# A minibinder against an Rrf2 family transcriptional regulator

The target is an Rrf2 family transcriptional regulator: MQISARGDYAVRAALSLATAYPALLSTQAIAAEQDMPRKFLEAVLADLRRAGIVRAQRGAEGGYTLARPPRDVTIGQVLRAVDGPLAGVRGLRPEETRYEGAAQNLPRLWVAVRAAVRQVVDEVSLAEMASGKLPGHVRKLIARPDAWEPR

The starting binder is: DELEIFSSNPGSDEDYEDFEEFLRKKGIDDLSENELFELFAYRVERVRKNGGKFTLKDYEKFR

Predicted starting complex, target first:
């Protein structure tokens, strides 16, 4: 399972908005802070607006802010807003997969994988991510001896 | 063929302009929006690691 580039950009944009909340930020301000192309930023902000995560104000003094307080928006909600359901298997939801013979129990494993992903990304708010004060179970995962080993 | 001293910060609008020029020069015009996101992100990391270069060989490894 991979976090898409679009998802990564969306989370970065959402975090800029979270730190400025409730102030409005222009696309130019977000792009400059995050060193991100305005074209990509505009695409992810459109997705986030469509999902009700951000709101836009038009005009010369316009910009974007979160539609809800940063503590009420999770990383998982941002990812789903731009990429849809998490932990898909060949474009299927885990419970929709079907296998025969030796592989017949794989859907149960894929469901467990999605649950583990949700336990991380749906349990970290934009506020927690921006402050670095992560939930205890997330900190435990980061602290495991092998968590930082490339594999 | 290297990035110039002030051509861009990796990931910036100026870097995106260089990326579009690379695509134009190589005749690459069949990428979806999501593929553009992925390729640009890949390019940024290659540029940071390779002293500012992104080559056709790097693109071929991505594909």
């Amino acid at each position: 399972m991979q976090i898409s580039a679009r998802g990564d950009y969306a989370v970065r944009a959402a975090l800029s908005l979270a730190t400025a909340y409730p102030a409005l930020l222009s696309t130019q301000a977000i792009a400059a802070e995050q060193d991100m192309p305005r074209k990509f930023l505009e695409a992810v902000l459109a997705d986030l607006r469509r999902a009700g995560i951000v709101r836009a104000q038009r005009g010369a003094e316009g910009g974007y802010t979160l539609a809800r307080p940063p503590r009420d928006v999770t990383i998982g909600q941002v990812l789903r807003a731009v990429d849809g359901p998490l932990a898909g298997v060949r474009g299927l939801r885990p419970e929709e997969t079907r296998y025969e013979g030796a592989a017949q129990n794989l859907p149960r494993l894929w469901v467990a994988v999605r649950a583990a992903v949700r336990q991380v990304v749906d349990e970290v708010s934009l506020a927690e991510m921006a402050s670095g004060k992560l939930p205890g179970h997330v900190r435990k995962l980061i602290a495991r001896p092998d968590a930082w080993e490339p594999r | 063929d290297e990035l110039e001293i002030f051509s861009s910060n990796p990931g910036s609008d100026e870097d995106y302009e260089d990326f579009e020029e690379f695509l134009r020069k190589k005749g690459i015009d069949d990428l979806s929006e999501n593929e553009l996101f992925e390729l640009f992100a890949y390019r940024v990391e290659r540029v940071r690691k390779n002293g500012g270069k992104f080559t056709l060989k790097d693109y071929e490894k991505f594909r």

All structures here are computed, and every effect on binding comes from calculation rather than experiment.

## D13E/F37W/E38L

D13E/F37W/E38L is expected to hurt binding badly, so the starting design remains the current lead. In that design, binder D13 in helix 1 forms a salt bridge and a backbone hydrogen bond with target R38. In helix 2, F37 nestles among target A5, R6, Y9, F40, A43 and V44, while E38 hydrogen-bonds to the backbone of target A5. The variant cannot be placed reliably, so crowding by tryptophan and lost hydrogen bonds are only possible causes.

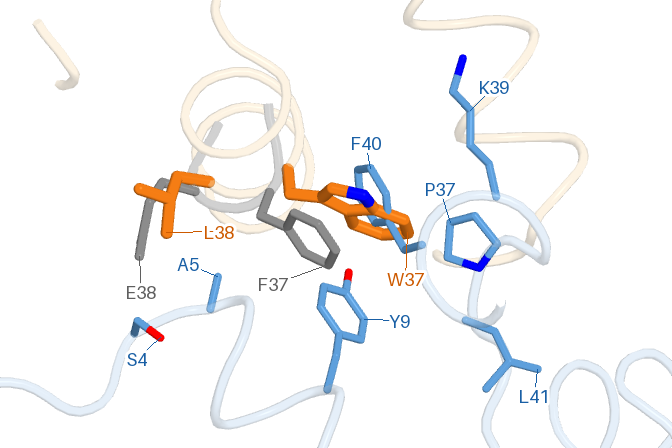
F37W and E38L overlaid on the earlier pose near target A5, Y9 and F40, with old side chains gray, new ones orange and target residues blue. The close-ups each come from a single predicted structure, whose polar contacts are dashed; a bond that most other predictions lack is treated as absent in the text.

## D13S/F37H/F40I

D13S/F37H/F40I brings a large predicted loss and leaves the binding geometry uncertain. Serine lacks the charge that pairs with target R38, and histidine puts a more polar ring into a largely hydrophobic patch. Isoleucine replaces binder F40, which lies against target P37 and the target's own F40. Any of these could contribute.

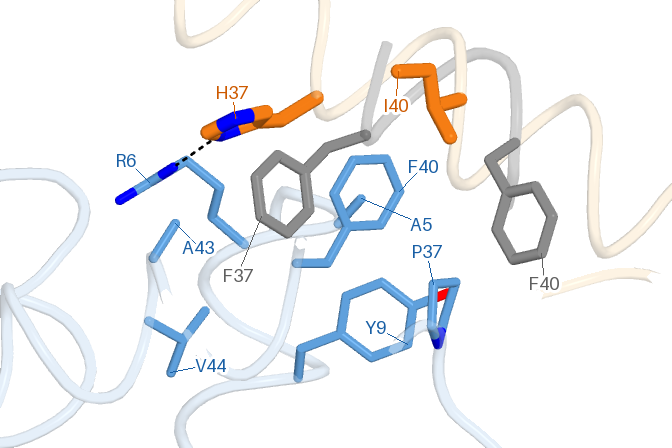
F37H and F40I beside target Y9, P37 and F40.

## P10H/A41M

The predicted result of P10H/A41M is a loss. Binder P10, in a loop, only grazes target D35, and A41 in helix 2 makes marginal contact with target A5 and Y9. No dependable complex emerges. The loop may benefit from proline's rigidity, or methionine may lack room, but such faint contacts do not settle the cause.

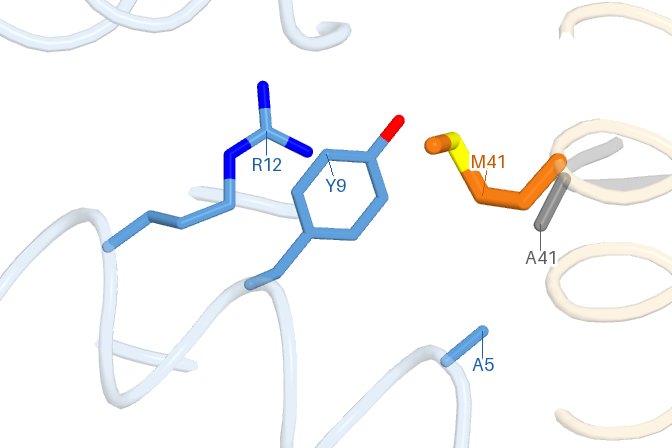
A41M near target A5, Y9 and R12.

## S12K/D13K/E38W

With S12K/D13K/E38W, predicted binding falls sharply. Binder S12 is a loop residue at the fringe of target D35 and P37. Next to it, D13K turns the acidic partner of target R38 into a like charge, while tryptophan removes the carboxylate that meets the backbone of target A5. Repulsion and bulk are plausible explanations, though the variant has no trustworthy placement.

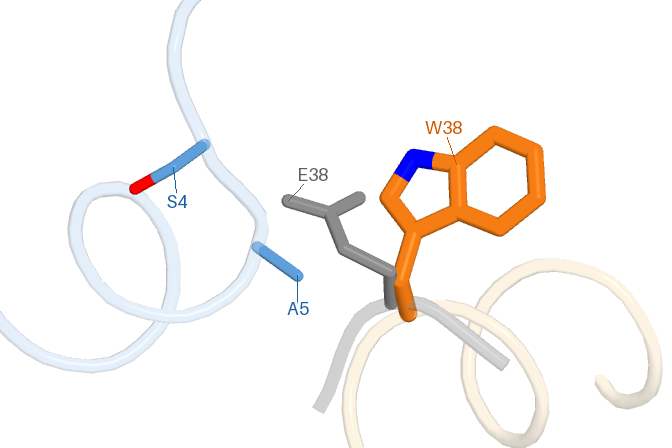
E38W superimposed on the earlier pose beside target S4 and A5.

## D13I/Y16I/E33H

A large loss is also predicted for D13I/Y16I/E33H. In the current lead, Y16 in helix 1 rests against target P37, K39 and F40, and E33 in helix 2 pairs with target R6. The changes remove that ring and the acids facing target R38 and R6, which may explain why no clear binding mode appears.

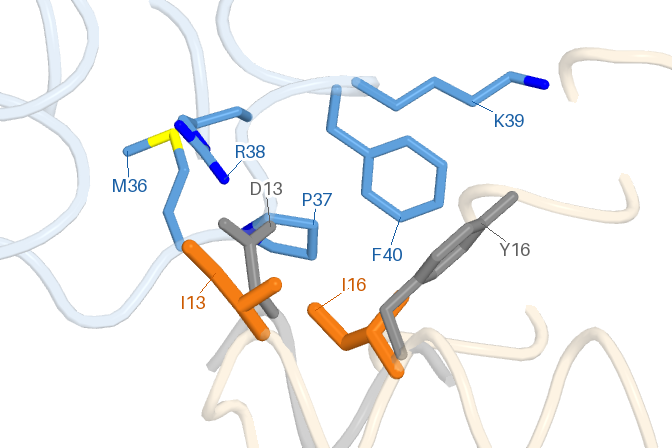
D13I and Y16I overlaid on the earlier pose along target P37, R38, K39 and F40.

## E38D/F40I

E38D/F40I is expected to hurt. Aspartate keeps the charge but has less reach toward target A5, and branched isoleucine offers target P37 and F40 no flat ring. With the complex poorly defined, a need for length or shape is only an inference.

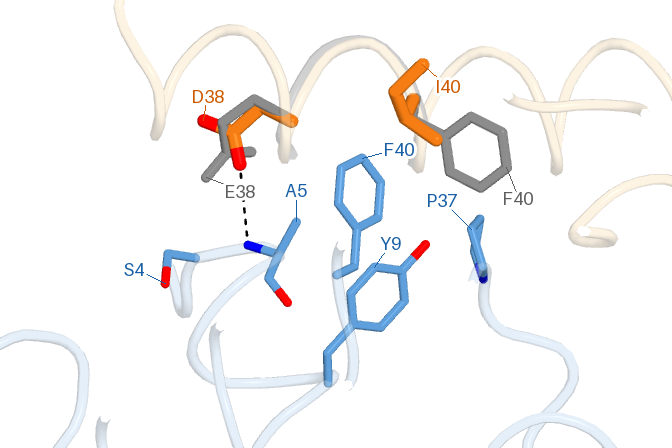
E38D and F40I with target A5, P37 and F40.

## F6I/F40Y/R48K

F6I/F40Y/R48K leaves predicted binding essentially unchanged and is not carried forward. Tyrosine at binder position 40 covers target P37 and F40 as phenylalanine does, suggesting room for its hydroxyl. Binder positions 6, in a loop, and 48, in helix 2, make no persistent target contact before or after.

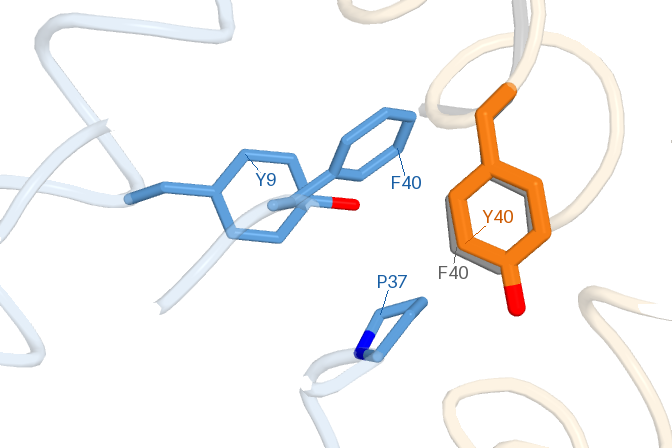
F40Y beside target Y9, P37 and F40.

## F37P/E38L/F40Y

F37P/E38L/F40Y produces a steep predicted loss. Proline removes a broadly contacting ring and may distort binder helix 2, while leucine's side chain cannot hydrogen-bond to target A5. These are likelier causes than the previously tolerated tyrosine, although there is no reliable structure to check.

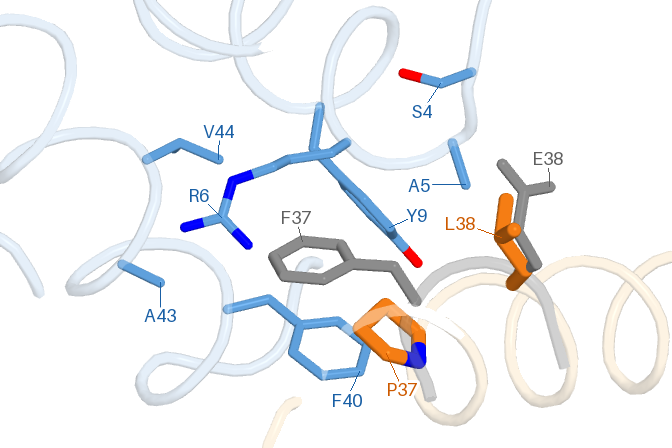
F37P and E38L placed on the earlier pose near target A5, R6, Y9 and F40.

## D13E/E33D/E38D

For D13E/E33D/E38D, the prediction is a loss. Every charge is preserved, but the acids facing target R38, R6 and A5 change length, and the binder's placement becomes uncertain. At least one of these contacts probably depends on exact reach as well as charge.

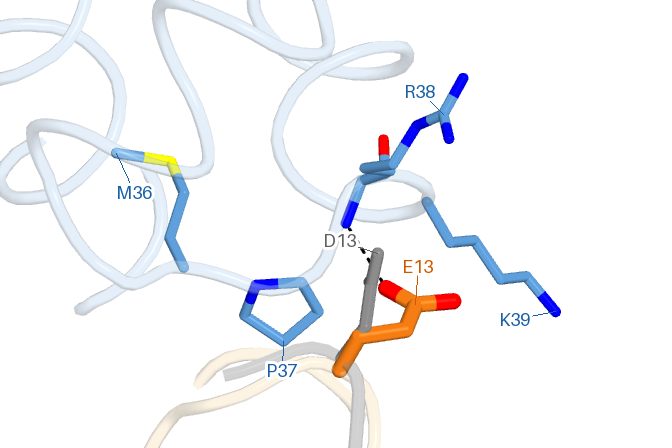
D13E near target P37, R38 and K39.

## N9K/F37M

N9K/F37M brings a large predicted gain and becomes the current lead. Where the binder's loop residue N9 only brushes target D35, lysine lies against it and forms a salt bridge. M37 retains contact with target R6, Y9 and F40 but gives up A5, A43 and V44. The new charge pair may drive the gain, or flexible methionine may fit more comfortably; neither change is tested alone.

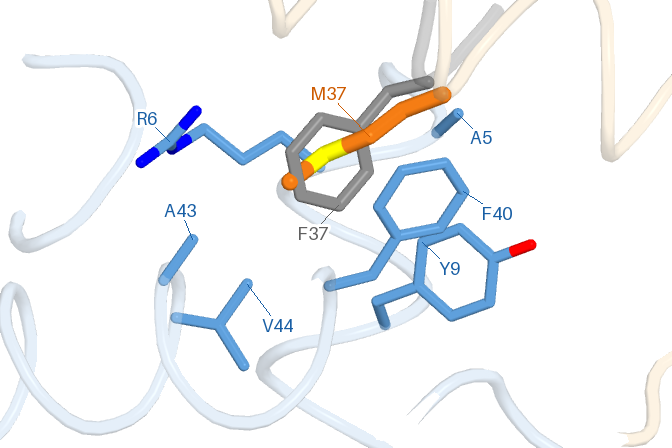
F37M among target R6, Y9, F40 and their neighbors.

## D18K/F22W/R46V

D18K/F22W/R46V is expected to help, and all three changes join the current lead. Binder positions 18 and 22 in helix 1 and 46 in helix 2 have no lasting target contact in either form. Elsewhere, binder D13 now touches target P37, and binder E20 forms a salt bridge with target K39. The effect seems indirect, perhaps a shift in how helix 1 sits.

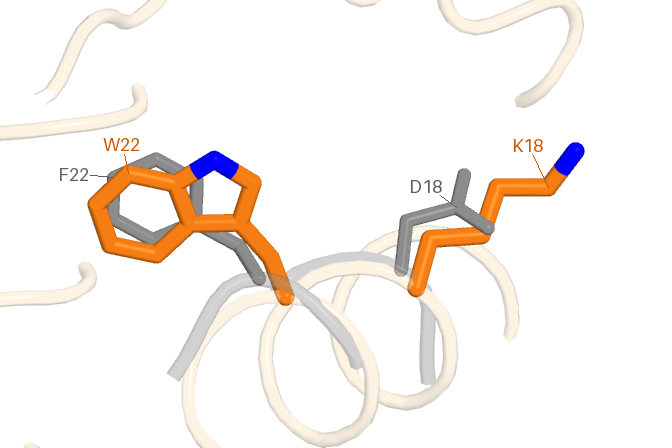
D18K and F22W, with no target residue close enough to show.

## E33W/M37L/F40E

Predicted binding drops heavily with E33W/M37L/F40E. Binder W33 trades the salt bridge to target R6 for contact with target K39, F40 and A43. L37 keeps methionine's partners and adds target A5. E40 still meets target P37 and F40, but puts a charge against nonpolar rings. Packing of binder K9 on target D35 and binder D13 on target P37 also disappears. The added contacts apparently cannot offset the poorer chemical match.

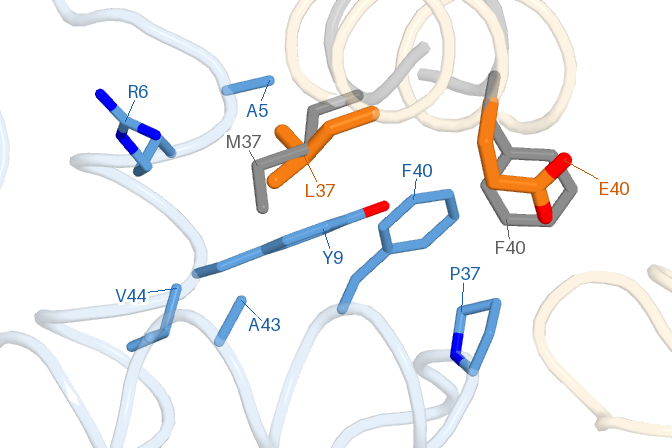
M37L and F40E facing target A5, Y9, P37 and F40.

## D13E/M37I/E38M

D13E/M37I/E38M is expected to hurt severely. It lengthens the acid at target R38, introduces a stiffer, branched side chain near target Y9 and F40, and removes the carboxylate at target A5. The modelled complex is too uncertain to show which matters most.

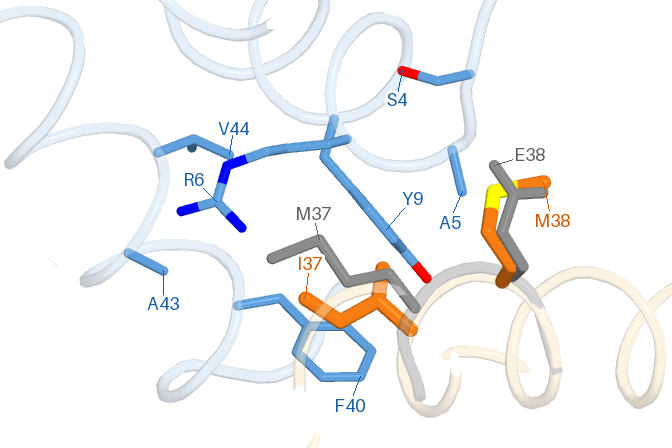
M37I and E38M overlaid on the earlier pose near target A5, Y9 and F40.

## D13Q/Y16D/E38I

A large predicted loss follows from D13Q/Y16D/E38I. Glutamine cannot form a salt bridge with target R38, aspartate replaces the ring covering target P37, K39 and F40, and isoleucine's side chain offers target A5 no hydrogen bond. Each is a plausible cost, though the new contacts remain unresolved.

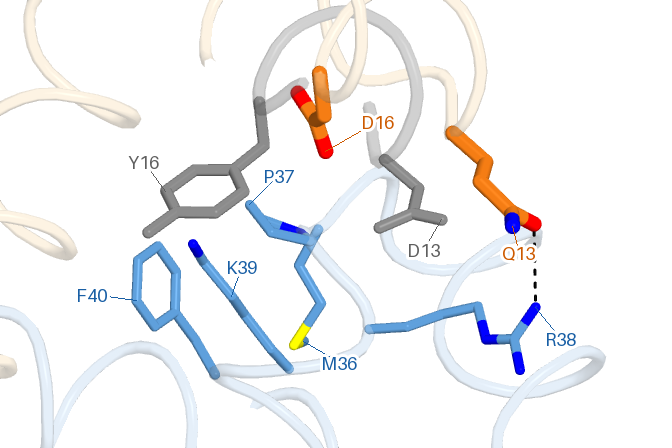
D13Q and Y16D along target P37, R38, K39 and F40.

## L36I/E38D/F40Y

L36I/E38D/F40Y gives a predicted loss. In binder helix 2, I36 touches target F40 as leucine does, and Y40 keeps target P37 and F40. D38 retains the hydrogen bond to target A5 but no longer packs against it. Binder K9 and D13 also lose packing with target D35 and P37, respectively. The shorter acid is a reasonable suspect, though it is never tested alone.

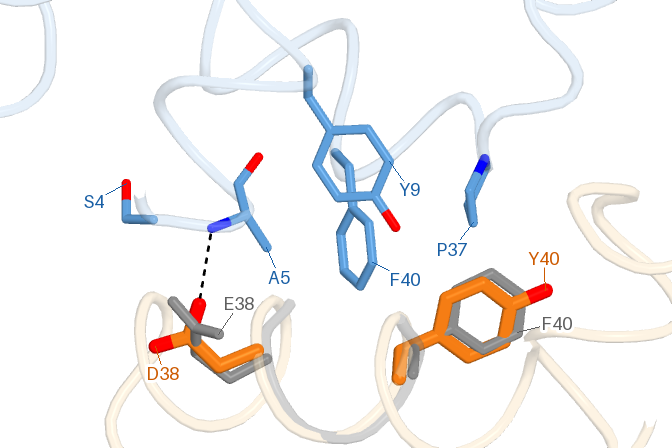
E38D and F40Y near target A5, P37 and F40.

## D15T/Y16F/R43F

D15T/Y16F/R43F is expected to help and is carried forward. Binder F16 keeps tyrosine's contacts with target P37, K39 and F40, suggesting that the hydroxyl is dispensable. Binder positions 15 in helix 1 and 43 in helix 2 make no consistent target contact before or after. Target D35 gains hydrogen bonds from the backbone of binder G11 and S12 and a salt bridge from binder R48, while binder D13 loses contact with target P37. Closer engagement of D35 may explain the gain, but no single change can be credited.

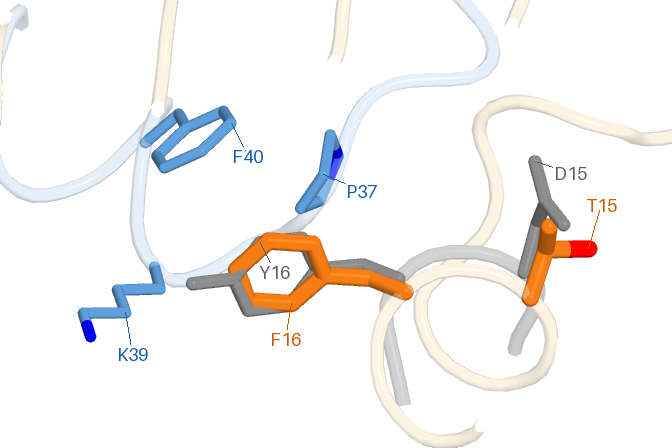
Y16F and D15T with target P37, K39 and F40.

## The final design and the target's preferences

The best design combines N9K/F37M, D18K/F22W/R46V and D15T/Y16F/R43F. It shows a large predicted gain over the start, and its interface is modelled with confidence.

Its sequence is: DELEIFSSKPGSDETFEKFEEWLRKKGIDDLSENELMELFAYFVEVVRKNGGKFTLKDYEKFR

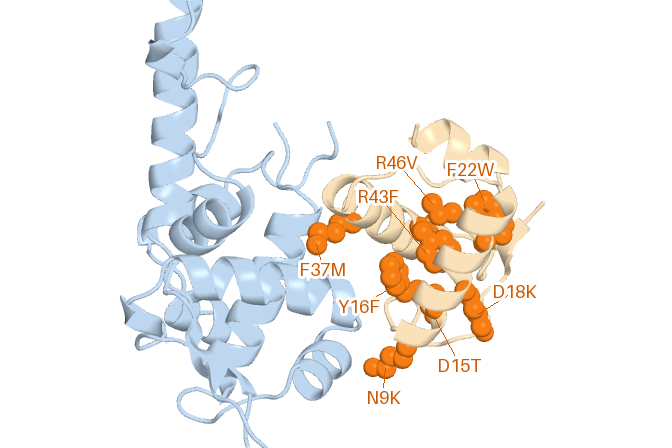
The final complex, with the target pale blue, the binder pale orange and side chains that differ from the start as orange spheres.

The predictions favor a hydrophobic center around target F40, extending to target P37 and Y9. The binder supplies phenylalanine or tyrosine at positions 16 and 40, leucine at 36 and methionine at 37.

Around this center they favor well-placed polar groups. Binder D13 meets target R38, E20 pairs with target K39, E33 and N34 engage target R6, and E38 reaches the backbone of target A5. Target D35 is best served by basic side chains at binder positions 9 and 48, together with the loop backbone at 11 and 12.

Because changes come in groups, individual preferences remain inferences. The predictions nevertheless argue against removing or resizing the binder's acids at 13, 33 and 38, losing the rings at 16 and 40, putting charge into the hydrophobic center, or placing proline at 37.